# Antibody replacements against RHTO0S03e07756g1_1

Target RHTO0S03e07756g1_1: MVQDAEKFAEEDELLKKKVESRNALESFAYSLKAQLSDSEGLGGKLDSSDKKTIEAEIKKVQDWIDSEGATATAEDFDEQREQLQAAVAPITAKVYSSGAGGDSSSSSGGYHDEL

Starting Fv, with heavy (HC) and light (LC) chains each numbered sequentially: VH: QVQLVQSGAEVKKPGASVKVSCKASGYTFTDYSMNWVRQAPRQGLEWMGMIYPERGTTRYAQKFKDRVTMTRDTSTSTVYMELSSLRSEDTAVYYCARSFASYGESKYTSYWGQGTLVTVSS VL: DIVMTQTPLSLSVTPGQPASISCRSSESVQYGISANFLYWYLHKPGQPPQLLIYLASYRASGVPDRFSGSGSGTDFTLKISRVEAEDVGVYYCMQSRGRPYTFGGGTKVEIK

This is the structural model for those sequences.
């Protein structure tokens, strides 16, 4: 029936959004963790207290993915990513703001969640 | 420079719907969530919900969940908020507001549209 | 919903004098170890709100250093060390820890 085909298409689209949102969160967390290990990136420019703070926020998100990820919605993954970004923003800004006053870098500076 | 430009003022009757647009420029549209906030006369600010433009995922305040729809068009960098079944208490200025942070920025601030007055009168 | 309570409701300040605004949340707005999802906005007549302070204590880009935020958990303060004529408007705190995001009732600041 046409109704069954439409229902399957809607379910596929919801699943696709969930997978994409989960991948975006995982990719951002991984990218952030990699930058903390990079002596020429955040890892070489942040003090140990700041690195520990970011590491703790990454672990909190990774633990959430492990415990809630199977039942979470796309909105839940996007919310987690936005909250992680916001929580680390004041720390990462120290690195980026020291390199550019009045930053107008057109949002192409640094890493984005598409990594 | 970042700009959020909203559609013009509207006058509606009770029971109608309104769709307010917010066109973004000066930044990567899909990097930031967009919020809708309103202010009724002599009232404070009230958050209605948000949209994540990359995938169009939304979260609505429970108060508006059954009446609000937020959408976006990534090709025009525009978000929309539609409020249905309007009542007189929906008379307010409606703002779009970009979230303040995206990873990789050196300066952090938020941006708001100029506001759209929606008047609901019988 | 997290209720945000601001005091005072209004301030009338002699130019050059300090001002202090309190915001209390009904639940903690702390995320993770130390981030407080608490924001201060200034809303001037005829303009959209502008962000002053993010994450309780960080000044937004372009905001003068006479503005400072402090506090954690449930109790927060915005201070203006010396009020100027351009600081007139309604100040709001806002939290983004919970959904819905919620604002305080506002504090109107005027010049005597």
């Amino acid at each position: 029936m046409v109704q069954d085909a439409e229902k399957f298409a809607e379910e596929d689209e919801l699943l696709k959004k969930k997978v994409e949102s989960r991948n975006a969160l995982e990719s951002f967390a991984y990218s952030l963790k990699a930058q903390l290990s990079d002596s020429e990136g955040l890892g070489g420019k942040l003090d140990s207290s700041d690195k520990k703070t970011i590491e703790a926020e990454i672990k909190k998100v990774q633990d959430w993915i492990d415990s809630e990820g199977a039942t979470a919605t796309a909105e839940d993954f996007d919310e987690q990513r936005e909250q992680l970004q916001a929580a680390v923003a004041p720390i990462t800004a120290k690195v980026y703001s020291s390199g550019a006053g009045g930053d107008s870098s057109s949002s192409s500076g640094g890493y984005h969640d598409e990594l | 420079q970042v700009q959020l430009v909203q559609s013009g003022a509207e006058v509606k009757k009770p029971g109608a719907s309104v769709k307010v647009s917010c066109k973004a420029s000066g930044y990567t549209f899909t990097d930031y969530s967009m919020n809708w906030v309103r202010q009724a006369p002599r009232q404070g600010l009230e958050w209605m919900g948000m949209i994540y433009p990359e995938r169009g995922t939304t979260r609505y305040a429970q108060k508006f969940k059954d009446r609000v729809t937020m959408t976006r068009d990534t090709s025009t960098s525009t978000v929309y908020m539609e409020l249905s079944s309007l009542r007189s208490e929906d008379t307010a200025v409606y703002y779009c507001a970009r979230s303040f942070a995206s990873y990789g920025e050196s300066k952090y601030t938020s941006y708001w549209g100029q506001g759209t007055l929606v008047t609901v009168s019988s | 919903d997290i209720v945000m309570t601001q005091t005072p409701l209004s301030l009338s300040v002699t130019p050059g004098q300090p001002a202090s605004i309190s915001c209390r949340s009904s639940e903690s707005v702390q995320y993770g170890i130390s981030a407080n999802f608490l924001y201060w906005y200034l809303h001037k007549p005829g303009q959209p709100p502008q962000l002053l302070i993010y994450l309780a204590s960080y000044r937004a880009s372009g905001v003068p250093d006479r503005f400072s935020g402090s506090g954690s958990g449930t109790d927060f303060t915005l201070k203006i060390s010396r009020v100027e004529a351009e600081d007139v408007g309604v100040y709001y705190c806002m939290q983004s820890r919970g959904r819905p995001y919620t604002f305080g009732g506002g504090t109107k600041v005027e010049i005597k």

All structures and binding outcomes here were computed, not measured.

## Design 1: LC I33V

With LC I33V, the antibody was predicted to bind better. Valine kept isoleucine's packing against target Ala56 and its backbone hydrogen bond to Glu57, and also packed against Glu57. The shorter side chain probably sat more snugly on this helix. This design became the running best.

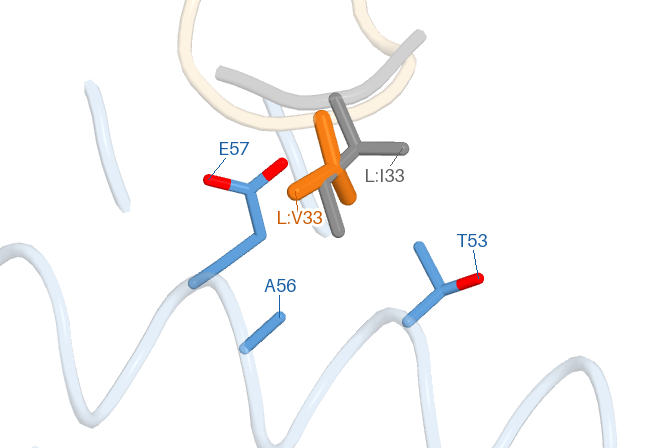
LC I33V beside target Thr53, Ala56 and Glu57, with the old side chain gray, the new orange and the target blue. Each close-up shows one of several predicted models, with close polar atoms joined by dashes; a bond that most other predictions lack is treated as absent in the text.

## Design 2: HC R55S and Y108W

In the computational screen, HC R55S with Y108W was predicted to weaken binding greatly. HC Arg55 had reached target Lys17, Glu20 and Ser21 and formed a salt bridge with Asp78; serine offered only a hydrogen bond to Asp78. HC Trp108 extended its packing from target Ala89 to Pro90 and Ala93, and the pose shifted. Losing arginine's reach and charge may have outweighed that gain.

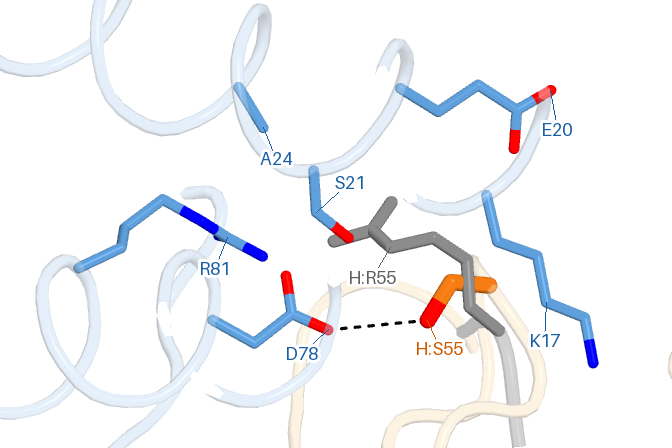
HC R55S with target Lys17, Glu20, Ser21 and Asp78.

## Design 3: HC Y52R and T57K

The modelled grip of the HC Y52R and T57K variant loosened sharply. HC Arg52 traded tyrosine's packing on target Asp78 and Glu82 for salt bridges to Glu82 and Asp113. HC Lys57 lost threonine's contacts with target Ala74 and Glu75 and only grazed Asp78. The antibody moved, suggesting that complementary charge could not substitute for fit.

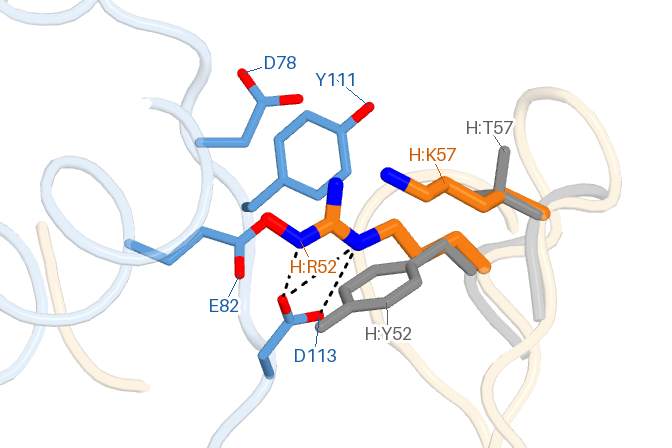
HC Y52R and T57K near target Asp78, Glu82 and Asp113, with the old binder laid onto the new pose.

## Design 4: HC S33N, R55W and T57S

Together, HC S33N, R55W and T57S were expected to weaken binding substantially. HC Asn33 preserved the hydrogen bond to target Glu82, but HC Trp55 retained only packing on Glu20, and HC Ser57 hardly met the target in the altered pose. Lost polar bonds around target Asp78 were a plausible cause.

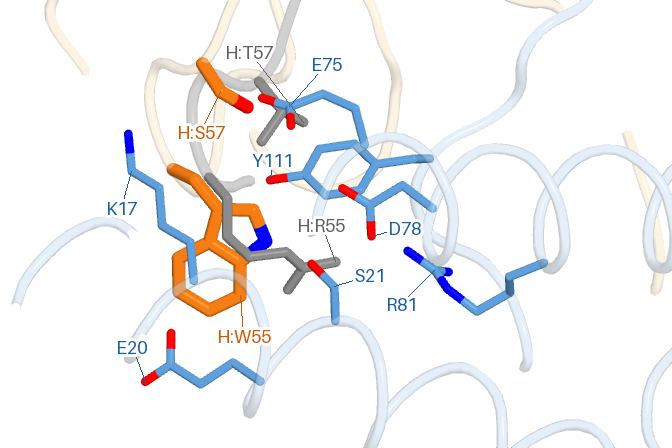
HC R55W and T57S with target Lys17, Glu20, Glu75 and Asp78.

## Design 5: HC E54D and Y108K, LC Y31N

Engineered into the running best, HC E54D and Y108K with LC Y31N greatly loosened predicted binding. Previously, HC Glu54 had paired with target Arg81, HC Tyr108 had covered Ala89, and LC Tyr31 had lain against Glu57, Gln83, Leu84 and Ala87. No reliable pose emerged, so the cost of removing the aromatic rings remained conjecture.

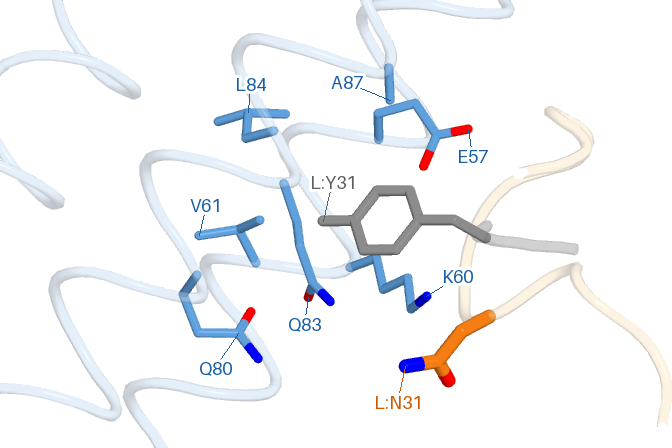
LC Y31N laid onto the earlier pose, near target Glu57, Gln83, Leu84 and Ala87.

## Design 6: HC T57L and G104K

Once HC T57L and G104K were made, the antibody was predicted to bind better. HC Leu57 gave up threonine's hydrogen bond to target Asp78 but packed across Ala74, Glu75 and Asp78. HC Lys104 rested on target Tyr96, which glycine had scarcely reached. Added hydrocarbon contact at either site could explain the gain, and both replacements joined the running best.

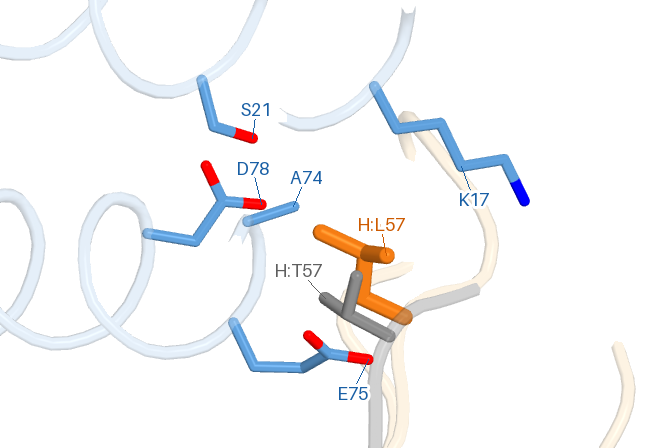
HC T57L with target Ala74, Glu75 and Asp78.

## Design 7: HC R55A, L57H and K104R

The screen predicted much weaker binding for HC R55A, L57H and K104R. HC Ala55 made no lasting contact, and HC Arg104 only brushed target Tyr96. HC His57 exchanged leucine's packing for contact with target Lys17 and a hydrogen bond to Asp78, apparently too little compensation.

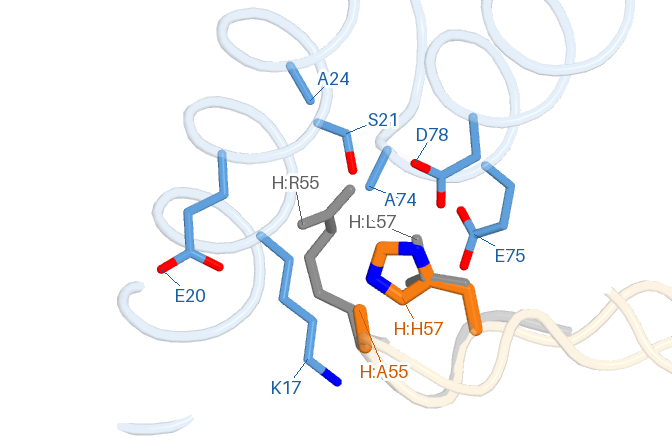
HC L57H and R55A with target Lys17, Ser21 and Asp78.

## Design 8: HC E54Y, L57S and S102E

The computed grip of the HC E54Y, L57S and S102E variant slackened markedly. HC Tyr54 lost the salt bridge to target Arg81. HC Ser57 hydrogen-bonded to target Asp78 but packed only on Glu75, while HC Glu102 stayed marginal. Reduced packing or the missing charge pair may have been responsible.

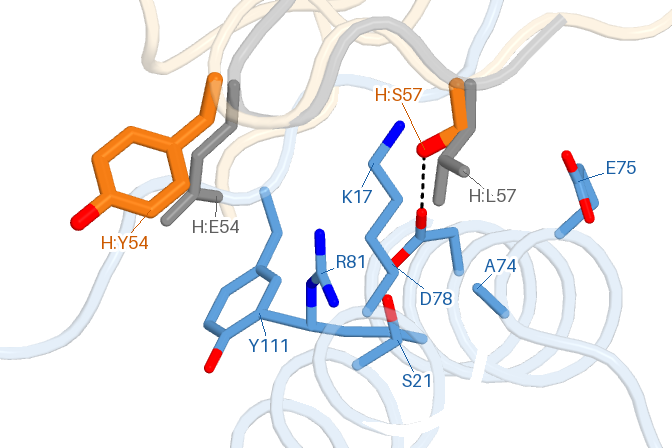
HC L57S and E54Y with target Glu75, Asp78 and Arg81.

## Design 9: HC D31F, LC V33R and R99N

HC D31F with LC V33R and R99N was expected to impair binding severely. HC Asp31 had lacked a stable contact, whereas LC Val33 had fitted against target Ala56 and Glu57, and LC Arg99 had formed a salt bridge with Glu79. Crowding and lost charge pairing were possible, but the variant could not be placed confidently.

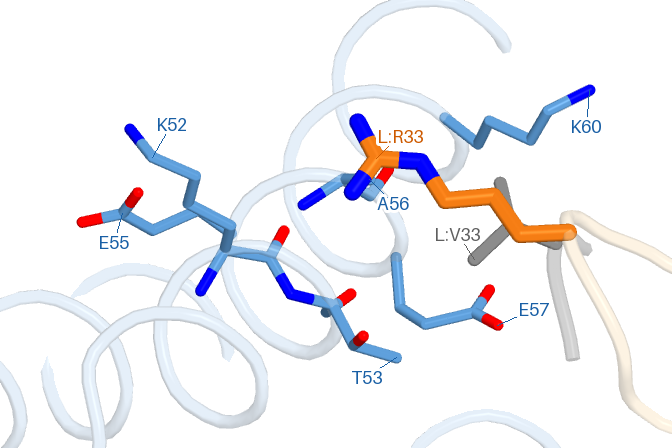
LC V33R laid onto the earlier pose, near target Ala56, Glu57 and Lys60.

## Design 10: HC S33Y and Y108L, LC R97N

Built into the running best, HC S33Y and Y108L with LC R97N sharply reduced predicted binding. The original residues had respectively hydrogen-bonded to target Glu82, packed on Ala89 and made a backbone hydrogen bond to Gln83. Tyrosine may have been too bulky at HC 33, though no dependable pose confirmed it.

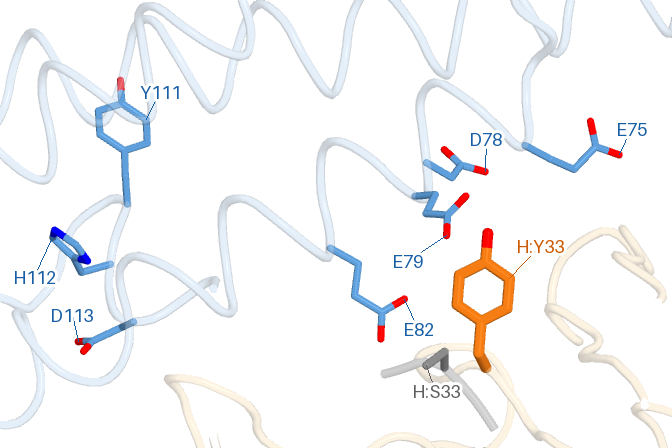
HC S33Y with target Asp78, Glu79 and Glu82.

## Design 11: HC F100N, LC R99Y

With HC F100N and LC R99Y, the antibody was predicted to bind far worse. Tyrosine could not reproduce the salt bridge from LC Arg99 to target Glu79. HC Phe100 had only skimmed target Ala89 but might have supported its own loop. The pose was too uncertain to distinguish these explanations.

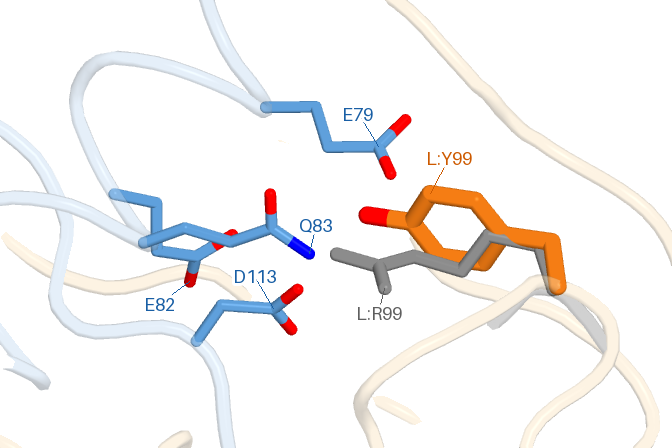
LC R99Y laid onto the earlier pose, near target Glu79, Glu82 and Gln83.

## Design 12: HC P53Y, LC Y54L and R97K

In the screen, HC P53Y with LC Y54L and R97K was predicted to weaken binding greatly. HC Tyr53 gained a hydrogen bond to target Arg81, LC Leu54 grazed Pro90, and LC Lys97 kept the backbone bond to Gln83. However, the pose changed, and HC Tyr52 and Arg55 lost hydrogen bonds to target Glu82 and Lys17, respectively. Proline may have held their loop in shape.

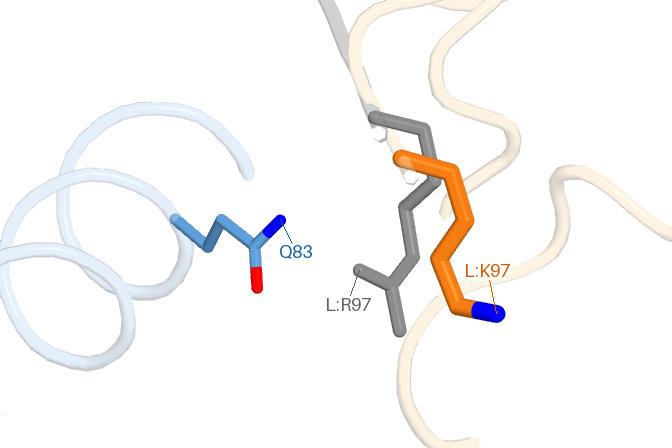
LC R97K with target Gln83.

## Design 13: HC S102Y

The modelled grip of the HC S102Y variant loosened considerably. Serine had just reached target Gln85, and tyrosine packed on Ala86. Elsewhere, packing disappeared between HC Arg55 and target Glu20, HC Leu57 and target Asp78, and HC Tyr103 and target Leu32. The local gain seemingly came at the wider interface's expense.

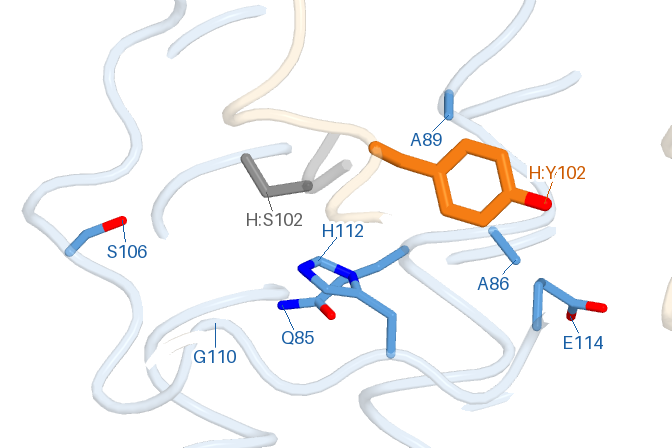
HC S102Y with target Gln85, Ala86 and Ala89.

## Design 14: HC S106P

HC S106P was expected to leave binding about as it was. In a shifted pose, proline packed on target Ala89 and Ala93 instead of Ser97. HC Tyr108 gained contact with target Ala86, while HC Tyr103 released Leu32 and Thr92. These changes appeared to cancel, and proline was not retained.

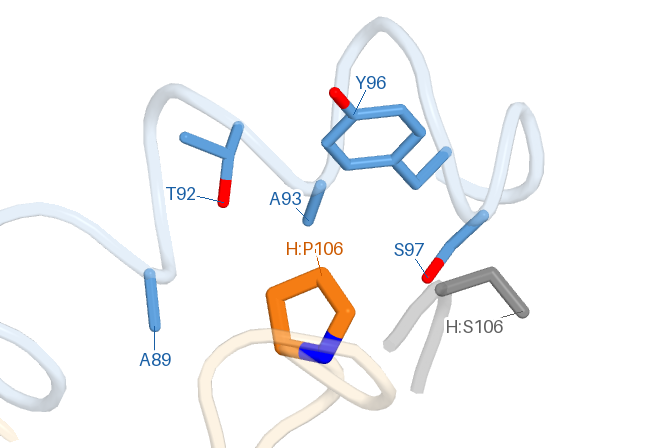
HC S106P near target Ala89, Ala93 and Ser97, with the old binder laid onto the new pose.

## Design 15: HC Y32R, LC Y58Q

Introduced into the running best, HC Y32R and LC Y58Q greatly loosened predicted binding. LC Tyr58 had lain against target Pro90, a typically favorable pairing of rings, while HC Tyr32 had made no persistent contact. Without a trustworthy pose, the cause remained unresolved.

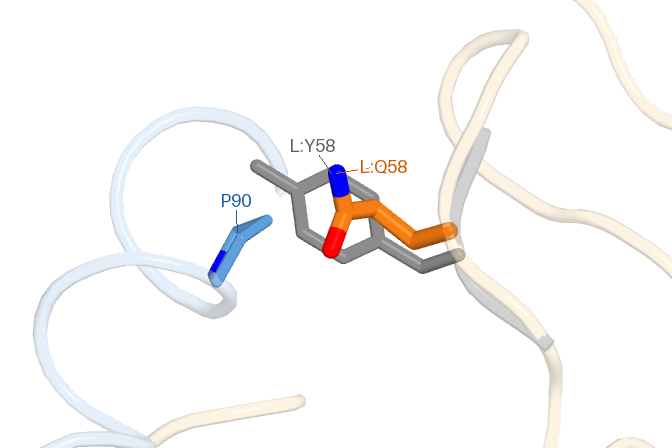
LC Y58Q laid onto the earlier pose, beside target Pro90.

## Design 16: HC Y52F, A101F and S102Y

When HC Y52F, A101F and S102Y were made, the antibody was predicted to bind better. HC Phe52 lost the hydrogen bond to target Glu82 but packed on Asp78, Glu79 and Glu82. HC Phe101 covered target Gln85, Ala86 and Ala89, where alanine had made no stable contact. HC Tyr102, unfavorable alone, merely brushed target Gln85, so one or both phenylalanines probably supplied the gain. All three replacements were kept.

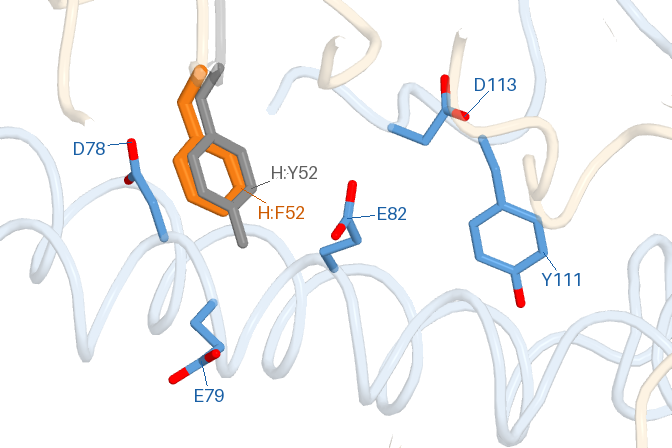
HC Y52F with target Asp78, Glu79 and Glu82.

## The combined replacements

Design 16 was the overall best, carrying LC I33V and HC Y52F, T57L, A101F, S102Y and G104K. It was predicted to bind far better than the start, with a confidently modelled interface.

Final Fv: VH: QVQLVQSGAEVKKPGASVKVSCKASGYTFTDYSMNWVRQAPRQGLEWMGMIFPERGLTRYAQKFKDRVTMTRDTSTSTVYMELSSLRSEDTAVYYCARSFFYYKESKYTSYWGQGTLVTVSS VL: DIVMTQTPLSLSVTPGQPASISCRSSESVQYGVSANFLYWYLHKPGQPPQLLIYLASYRASGVPDRFSGSGSGTDFTLKISRVEAEDVGVYYCMQSRGRPYTFGGGTKVEIK

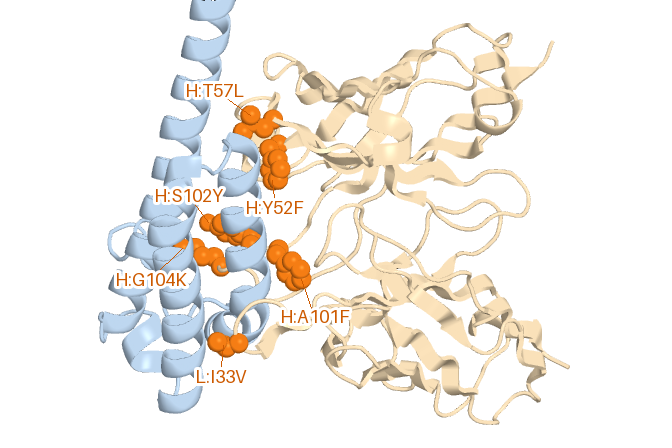
The final complex, with the target pale blue, the binder pale orange and the replaced side chains as orange spheres.

## What the predictions favored

Along the target's acidic stretch from Asp76 to Glu82, the predictions favored arginines at HC 55, HC 59 and LC 99, with a small hydrogen-bonding residue at HC 33. Beside them, the best design used nonpolar packing from HC Phe52 and Leu57.

Along target Gln83 to Tyr96, they favored aromatics at HC 101, 103 and 108 and LC 31, 37 and 58, with HC Lys104 against Tyr96. Compact LC Val33 suited target Ala56 and Glu57, and was the only gain isolated by a single replacement.

The predictions argued against replacing HC Arg55, HC Pro53 or LC Arg99, adding positive charge at HC 52 and 57, or stripping the contacting aromatic rings, although these warnings all came from combined replacements. HC S102Y was disfavored on its own, showing that a new contact had to be weighed against those lost elsewhere.